Recognition of a Moraxella ANR family regulator by a nanobody

The target was an ANR family transcriptional regulator from Moraxella, possibly a single domain of the full protein.

Target sequence: MNNITTLLELEQARQELLHAELPADIKASQAEKLGDYRTAKRLWETVAKSAEKDSLTQKYAQIRHNFCQSAVMHNYKRPELKNLEANHVKA

Starting nanobody (VHH), numbered sequentially along its chain: EVQLVESGGGVVQPGGSLRLSCVASRITVSTRPMAWYRQTPGNQRDWLATIYSAGAKTYADSVKGRFTVSRDNAKNTVYLQMNSLRPEDTALYYCRDLKYGYWGQGTLVTVSS

This is the structural model for those sequences.
């Protein structure tokens, strides 16, 4: 029951993020924080492609893209998602 | 027309706390993601926190563990509780509707050293 509710809340947040009035780099960062690494990977790729060549923005976006790609390939789950199942009883 | 009105800013000592409020009109805060940003002179506005319609929350690393976003749907108000304030938190704080991109006019927080 609680795990399903928490997952539905996270899925609703992901949908709202996709339609939000935000730059792609901010969407990518927030998708990462929500654990949507597939979406974050694609958004970081877009940020890296549109940034000035060799800029700090481009380098950062490439680093985050690579992290998200690894997270997708290894089916990484954020500790917060795992801990929501364990920590529901707390206030 | 949509209005977002921030309040609760002021002068506070390092280590202190403040609670900011953002009262919305003509939009309902519980049906869209709402966010807090801050801006120092000469810099872009920095995202701090988002609360999504179903209650999920995200935070920038610089404020995680010190700031908490929340809302009161009956008052159509979003809050930012700021604890353990530091001089670098001195800024103009904005609330924002992320569905349509509306901004408030901001409330000033000064953390004096």
């Amino acid at each position: 029951m609680n795990n399903i509710t928490t997952l539905l809340e996270l899925e609703q947040a992901r949908q709202e993020l996709l339609h939000a009035e935000l730059p792609a780099d901010i969407k990518a960062s927030q998708a990462e924080k929500l654990g949507d690494y597939r979406t974050a990977k694609r958004l970081w790729e877009t940020v890296a492609k549109s940034a000035e060549k060799d800029s700090l923005t481009q380098k950062y976006a490439q680093i985050r893209h690579n992290f998200c790609q690894s997270a997708v390939m290894h089916n990484y789950k954020r500790p917060e998602l795992k801990n929501l199942e364990a920590n529901h009883v707390k206030a | 027309e949509v209005q977002l009105v921030e309040s609760g800013g002021g002068v506070v000592q390092p280590g202190g706390s403040l609670r900011l409020s953002c009262v919305a009109s003509r939009i309902t805060v519980s049906t869209r993601p709402m966010a807090w940003y801050r801006q120092t002179p000469g810099n872009q506005r920095d995202w701090l926190a988002t609360i999504y319609s179903a209650g999920a929350k995200t935070y920038a690393d610089s404020v995680k563990g010190r700031f908490t976003v929340s809302r009161d749907n009956a008052k159509n108000t979003v809050y930012l509780q700021m604890n353990s304030l530091r001089p670098e938190d001195t800024a103009l704080y904005y609330c924002r509707d992320l569905k349509y991109g509306y901004w408030g006019q901001g409330t000033l927080v000064t953390v004096s050293s």

The site spanned two helical stretches of the target and the loop between them. The first carried the acidic Glu9 and Glu16, the loop presented Glu21, Leu22 and Pro23, and the second ran through Gln30, Lys33 and Leu34. Every structure and effect described here was computed from a prediction of the interface, not measured.

In the starting nanobody, CDR2 bridged the helices: Tyr52 lay against target Ala13, Leu17 and Leu34 and hydrogen-bonded to Gln30, while Ser53 hydrogen-bonded to target Glu16. Pro33 of CDR1 rested on that same glutamate. In the framework, Trp47 covered target Gln30 and Lys33, and Asp61 formed a salt bridge with the lysine. CDR3 met the loop through Arg96 and Leu98.

Trial 1 combined R32N and Y59E, and was disfavored by the calculation. In CDR1, Arg32 had only grazed target Glu16, and asparagine found no lasting partner. Position 59 of CDR2 kept its hydrogen bond to target Lys33, which ran through the backbone and did not require tyrosine. These small changes did not explain the result.

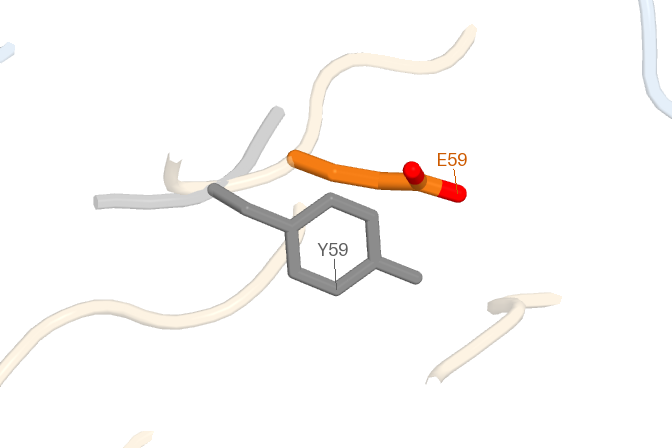
The nanobody mutation Y59E, with the old side chain in gray and the new in orange; target residues, blue in close-ups, were too distant to draw here. Here and below, any dashes link polar atoms that lie close in one sampled model; the discussion ignores those that don't recur across predictions.

In trial 2, Y52D and L98I were predicted to be severely damaging. The variant could not be placed reliably on the target, so its contacts were unknown. In CDR2, a short, charged aspartate was plausibly a poor substitute for a ring covering the target's nonpolar Ala13, Leu17 and Leu34, although the CDR3 mutation beside target Leu22 may have contributed.

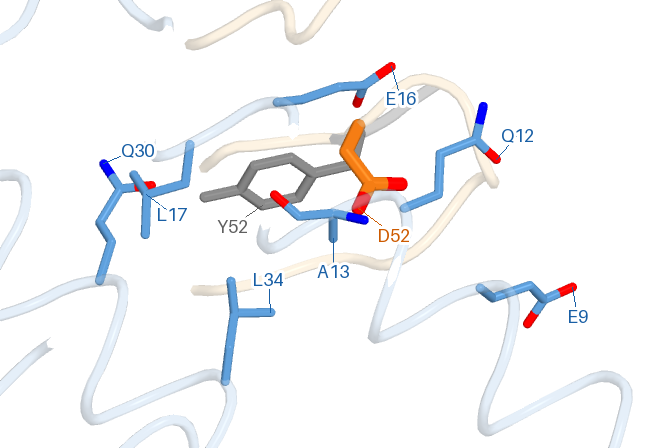
Y52D, overlaid on the earlier pose, among target Ala13, Leu17, Gln30 and Leu34.

Trial 3 paired S53T with L98G, which the calculation disfavored. Again, no dependable binding geometry emerged. Threonine's extra methyl group might have disturbed the hydrogen bonds to target Glu16, while glycine removed the side chain that had leaned on target Leu22. The two effects could not be separated.

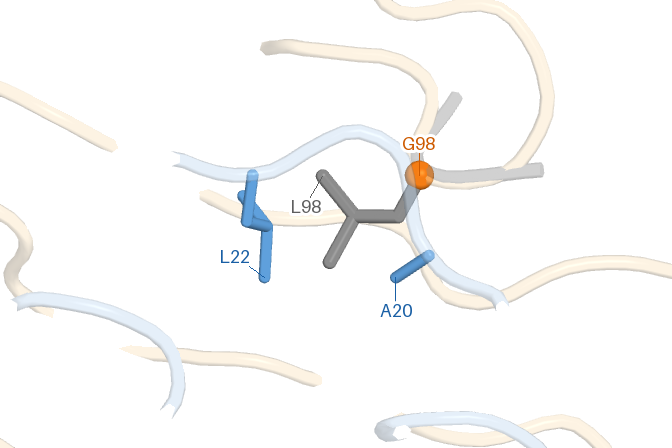
L98G beside target Ala20 and Leu22.

The mutations of trial 4, T58F and L98N, were predicted to be tolerated, without a gain, and were not kept. Phenylalanine in CDR2 lay against target Lys33 and Leu34, as threonine had. Asparagine in CDR3 preserved both the main-chain hydrogen bond to target Glu21 and the contact with Leu22. Nanobody Tyr59 and Asp61 lost their polar links to target Lys33, which suggested that these were dispensable or compensated.

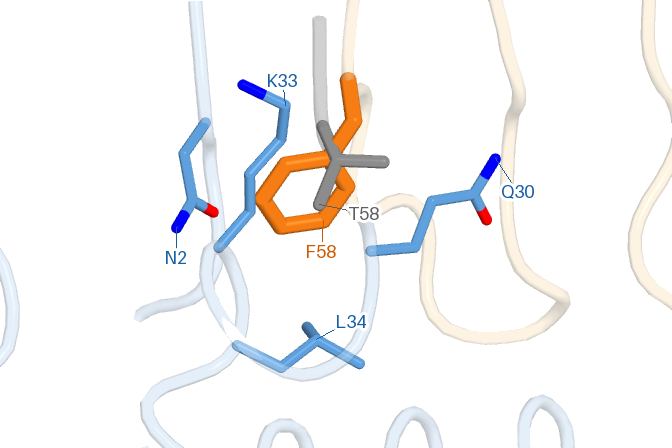
T58F with target Asn2, Gln30, Lys33 and Leu34.

Trial 5 introduced A54N and T58A, and was strongly disfavored. The complex was too uncertain for new contacts to be assigned. Within CDR2, Ala54 had fitted against target Glu9 and Gln12, and Thr58 against target Lys33 and Leu34. Crowding at the first position, lost packing at the second, or both could have been responsible.

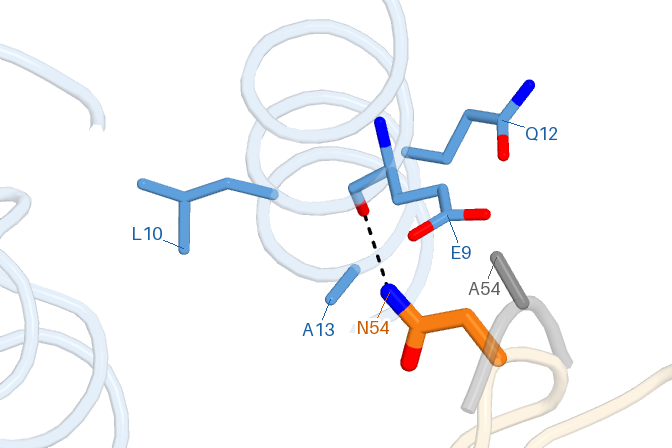
A54N near target Glu9, Leu10, Gln12 and Ala13.

In trial 6, R96I and L98G were predicted to be advantageous, and the variant became the current lead. In CDR3, Arg96 had hydrogen-bonded to the backbone of target Glu21, whereas isoleucine settled against the nonpolar Leu22 and Pro23. Gly98 gave up leucine's packing and main-chain hydrogen bond, and only brushed the target loop.

The nanobody also shifted. Framework Tyr37 now met target Ile26, and framework Arg45 lay on target Pro23 and formed a salt bridge with Asp25, while CDR2 lost packing against target Glu9, Gln12 and Leu17. Since L98G had also appeared in a disfavored pair, its value could not be assumed, but a hydrophobic residue at 96 and less bulk at 98 may together have allowed the new fit.

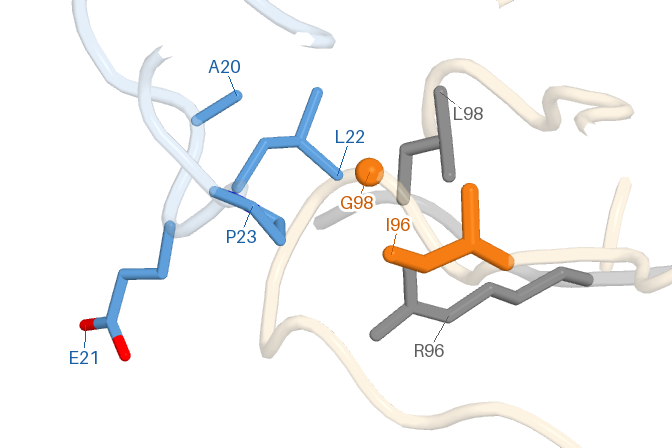
R96I and L98G alongside target Ala20, Glu21, Leu22 and Pro23.

Trial 7 added R32K and G98V to the current lead, and the calculation disfavored the result. Lysine lost arginine's faint contact with target Glu16. Valine restored packing between CDR3 and target Leu22, but nanobody Thr50 ceased to pack against target Gln30. Refilling position 98 may therefore have compromised the fit elsewhere.

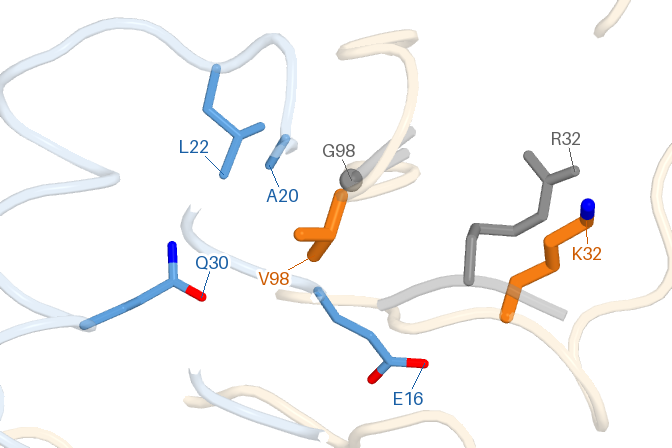
G98V and R32K with target Glu16, Ala20, Leu22 and Gln30.

P33Y and I96R, in trial 8, were predicted to be highly damaging. Where proline had rested on target Glu16, tyrosine reached to Ala20 and Leu22. The restored arginine exchanged nonpolar packing for a hydrogen bond and a salt bridge to target Glu21. Meanwhile, framework Tyr37 and Arg45 lost their contacts with target Ile26, Pro23 and Asp25, a loss that the new interactions apparently did not repay.

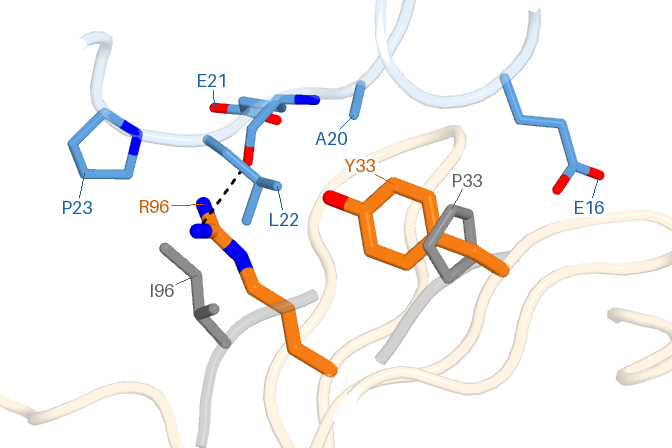
P33Y and I96R with target Glu16 and Ala20 through Pro23.

Trial 9, comprising A54T and G101P, was disfavored. Threonine made fuller contact with target Gln12, while nearby nanobody Tyr52 traded target Leu34 for Glu16. In CDR3, Gly101 had shared a main-chain hydrogen bond with target Glu21, which proline scarcely reached. Proline has no amide hydrogen and restricts the backbone, either of which could have broken that bond.

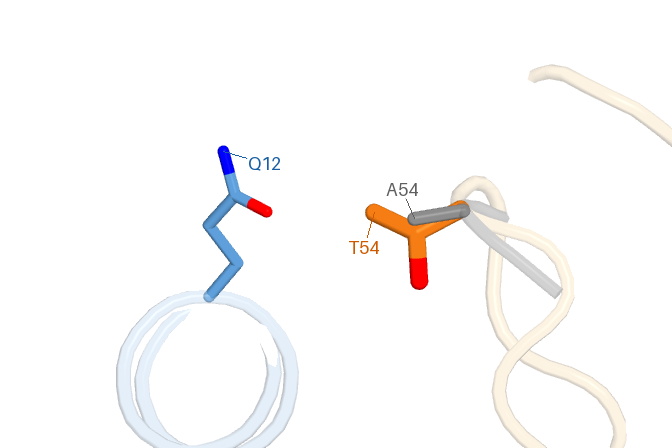
A54T next to target Gln12.

Trial 10 brought A54S and Y100K, which were favored by the calculation and carried forward in the current lead. In CDR3, Tyr100 had merely skimmed target Glu21, but lysine formed a salt bridge with its carboxylate. Ser54 remained at the margin of the interface, lightly touching target Glu9 and Gln12. The new charge pair was the likelier explanation, although neither mutation was tested alone.

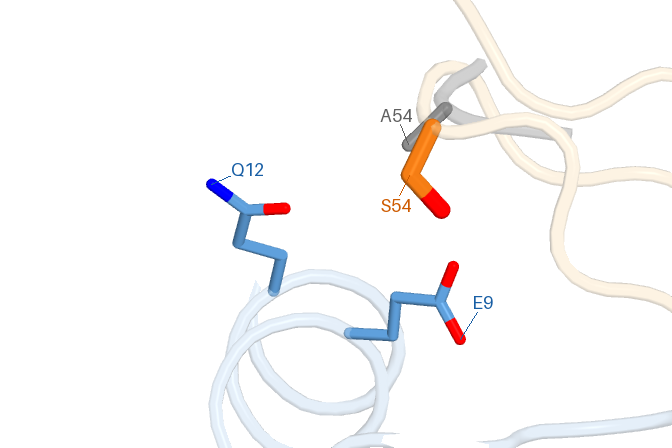
A54S beside target Glu9 and Gln12.

For trial 11, T31Y and S53N, the prediction was one of severe damage. Nanobody Ser53 had held target Glu16 through both backbone and side chain, and asparagine, though polar, touched it without making either hydrogen bond. Tyrosine in CDR1 lost threonine's slight contact with the same glutamate, and nanobody Tyr52 parted from target Leu34. Serine's exact geometry seemed to matter more than polarity alone.

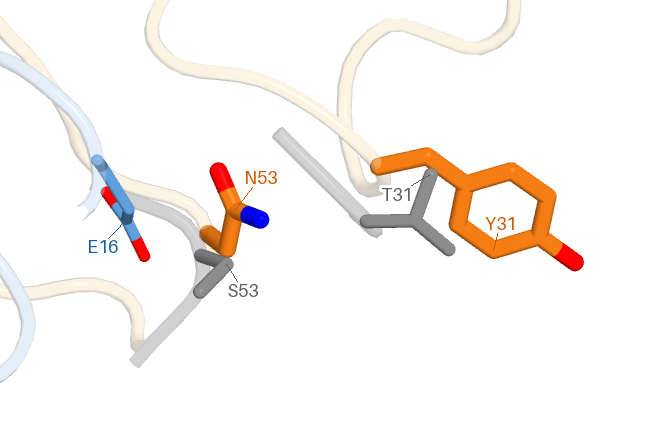
S53N and T31Y around target Glu16.

In trial 12, T50Q and G101Y were disfavored. Glutamine in CDR2 failed to reproduce the shorter threonine's hydrogen bond to target Gln30. Tyrosine in CDR3 spread over target Leu22, Pro23 and Ile26, but the main-chain bond to Glu21 disappeared, as did contacts made by framework Tyr37 and Arg45. The ring may have competed for surface that the framework already covered.

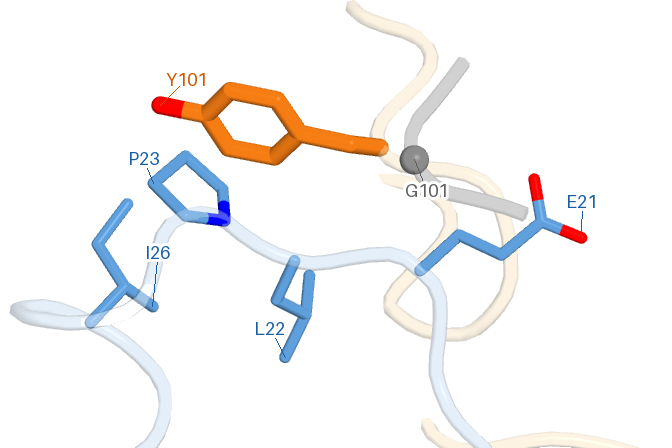
G101Y with target Glu21, Leu22, Pro23 and Ile26.

Trial 13 combined P33R and I96V, and was strongly disfavored by the calculation. No trustworthy arrangement of the complex was obtained. Arginine might seem a natural partner for target Glu16, but it may have been too long for the space that proline occupied. Valine also shortened the side chain facing target Leu22, so the cause remained unresolved.

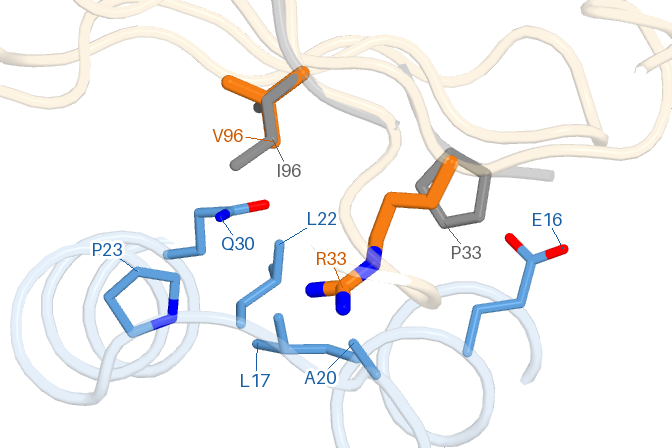
P33R and I96V, overlaid on the earlier pose, near target Glu16, Leu17, Leu22 and Pro23.

T31H and G101I, the pair in trial 14, were predicted to be very damaging. Histidine, like threonine, hardly engaged target Glu16. Isoleucine gained contact with target Leu22 and Pro23 but lost glycine's main-chain bond to Glu21, and nanobody Lys100 lost its salt bridge. Although nanobody Gly98 picked up a backbone bond to target Glu21, a side chain at 101 again appeared to disturb the fit of CDR3.

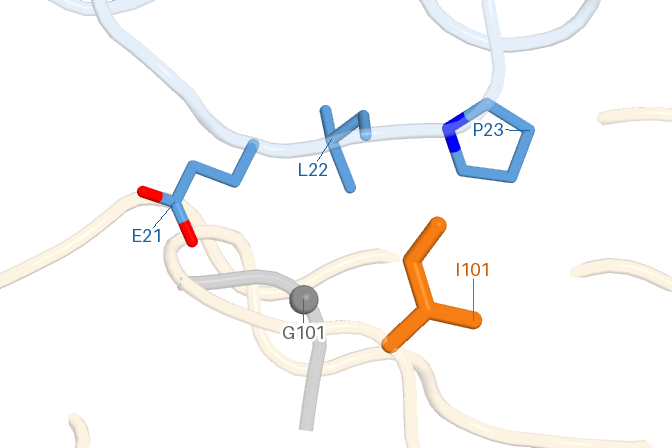
G101I against target Glu21, Leu22 and Pro23.

Trial 15 introduced P33I and D97L, which were predicted to be tolerated but left the current lead in place. Isoleucine kept proline's contact with target Glu16, added a backbone hydrogen bond to it, and extended to Leu17 and Ala20. Leucine in CDR3 stayed peripheral, as aspartate had been. Nanobody Lys99 lost a main-chain bond to target Glu21, and nanobody Lys100 its salt bridge, so gains in CDR1 may have offset losses in CDR3.

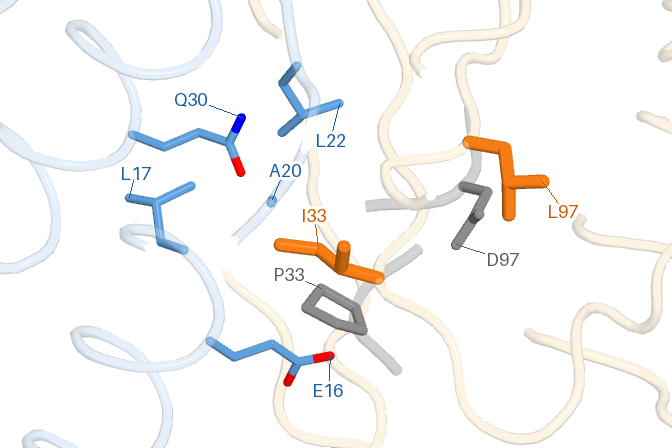
P33I and D97L with target Glu16, Leu17, Ala20 and Leu22.

In trial 16, S53I and K57N were heavily disfavored. Asparagine in CDR2 retained lysine's main-chain bond to target Asn3 and added some packing there. Isoleucine, which has no hydroxyl, lay against target Glu16 without either of serine's hydrogen bonds, and nanobody Arg45 and Ile96 drew away from target Pro23 and Leu22, respectively. The missing bonds to the glutamate were the more plausible cause.

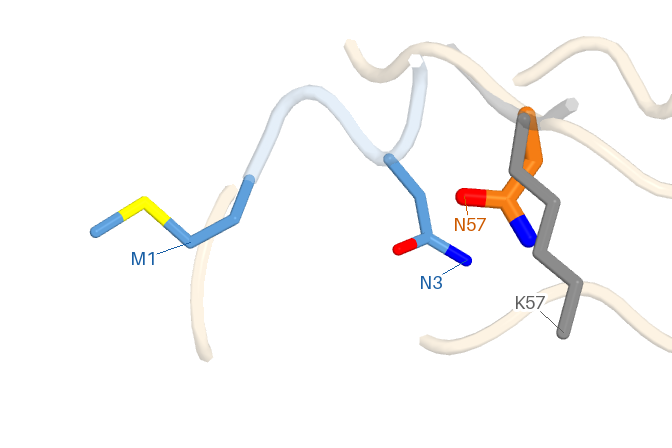
K57N near target Met1 and Asn3.

The best design overall was that of trial 10, which carried A54S, R96I, L98G and Y100K. The calculation strongly favored it over the starting nanobody, although its interface was predicted with only moderate confidence.

Final sequence: EVQLVESGGGVVQPGGSLRLSCVASRITVSTRPMAWYRQTPGNQRDWLATIYSSGAKTYADSVKGRFTVSRDNAKNTVYLQMNSLRPEDTALYYCIDGKKGYWGQGTLVTVSS

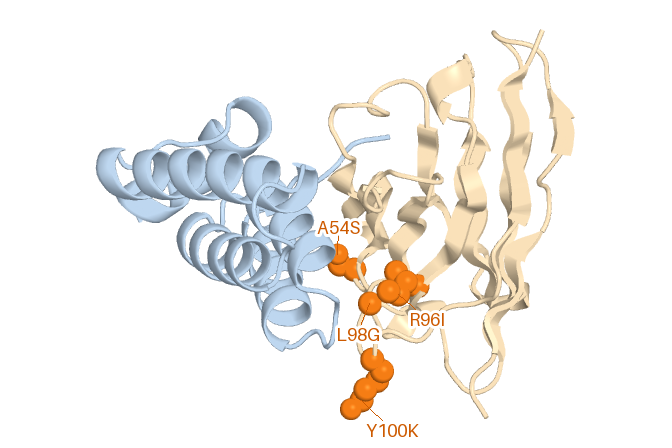
The whole final complex, with the target in pale blue, the nanobody in pale orange and the side chains that differ from the start as orange spheres.

Because the mutations came in pairs, preferences at single positions remained inferences. Along the target's helices, the predictions favored a binder with serine at 53 to hydrogen-bond to Glu16, tyrosine at 52 to cover Ala13 and Leu34, threonine at 50 to meet Gln30, a small residue at 54, and a modest nonpolar one such as proline or isoleucine at 33. At the target's loop, they favored isoleucine at binder position 96 against Leu22, accompanied by glycine at 98, with lysine at 100 and glycine at 101 engaging Glu21 by charge and by backbone. Framework Tyr37, Arg45 and Trp47 completed the interface around target Ile26, with the arginine also pairing with target Asp25.

The predictions weighed against variants that replaced nanobody Ser53 or Gly101, put an acid at 52, or placed tyrosine or arginine at 33. Added packing was generally disfavored when it came at the cost of the hydrogen bonds to target Glu16 or the framework's contacts with target Pro23, Asp25 and Ile26.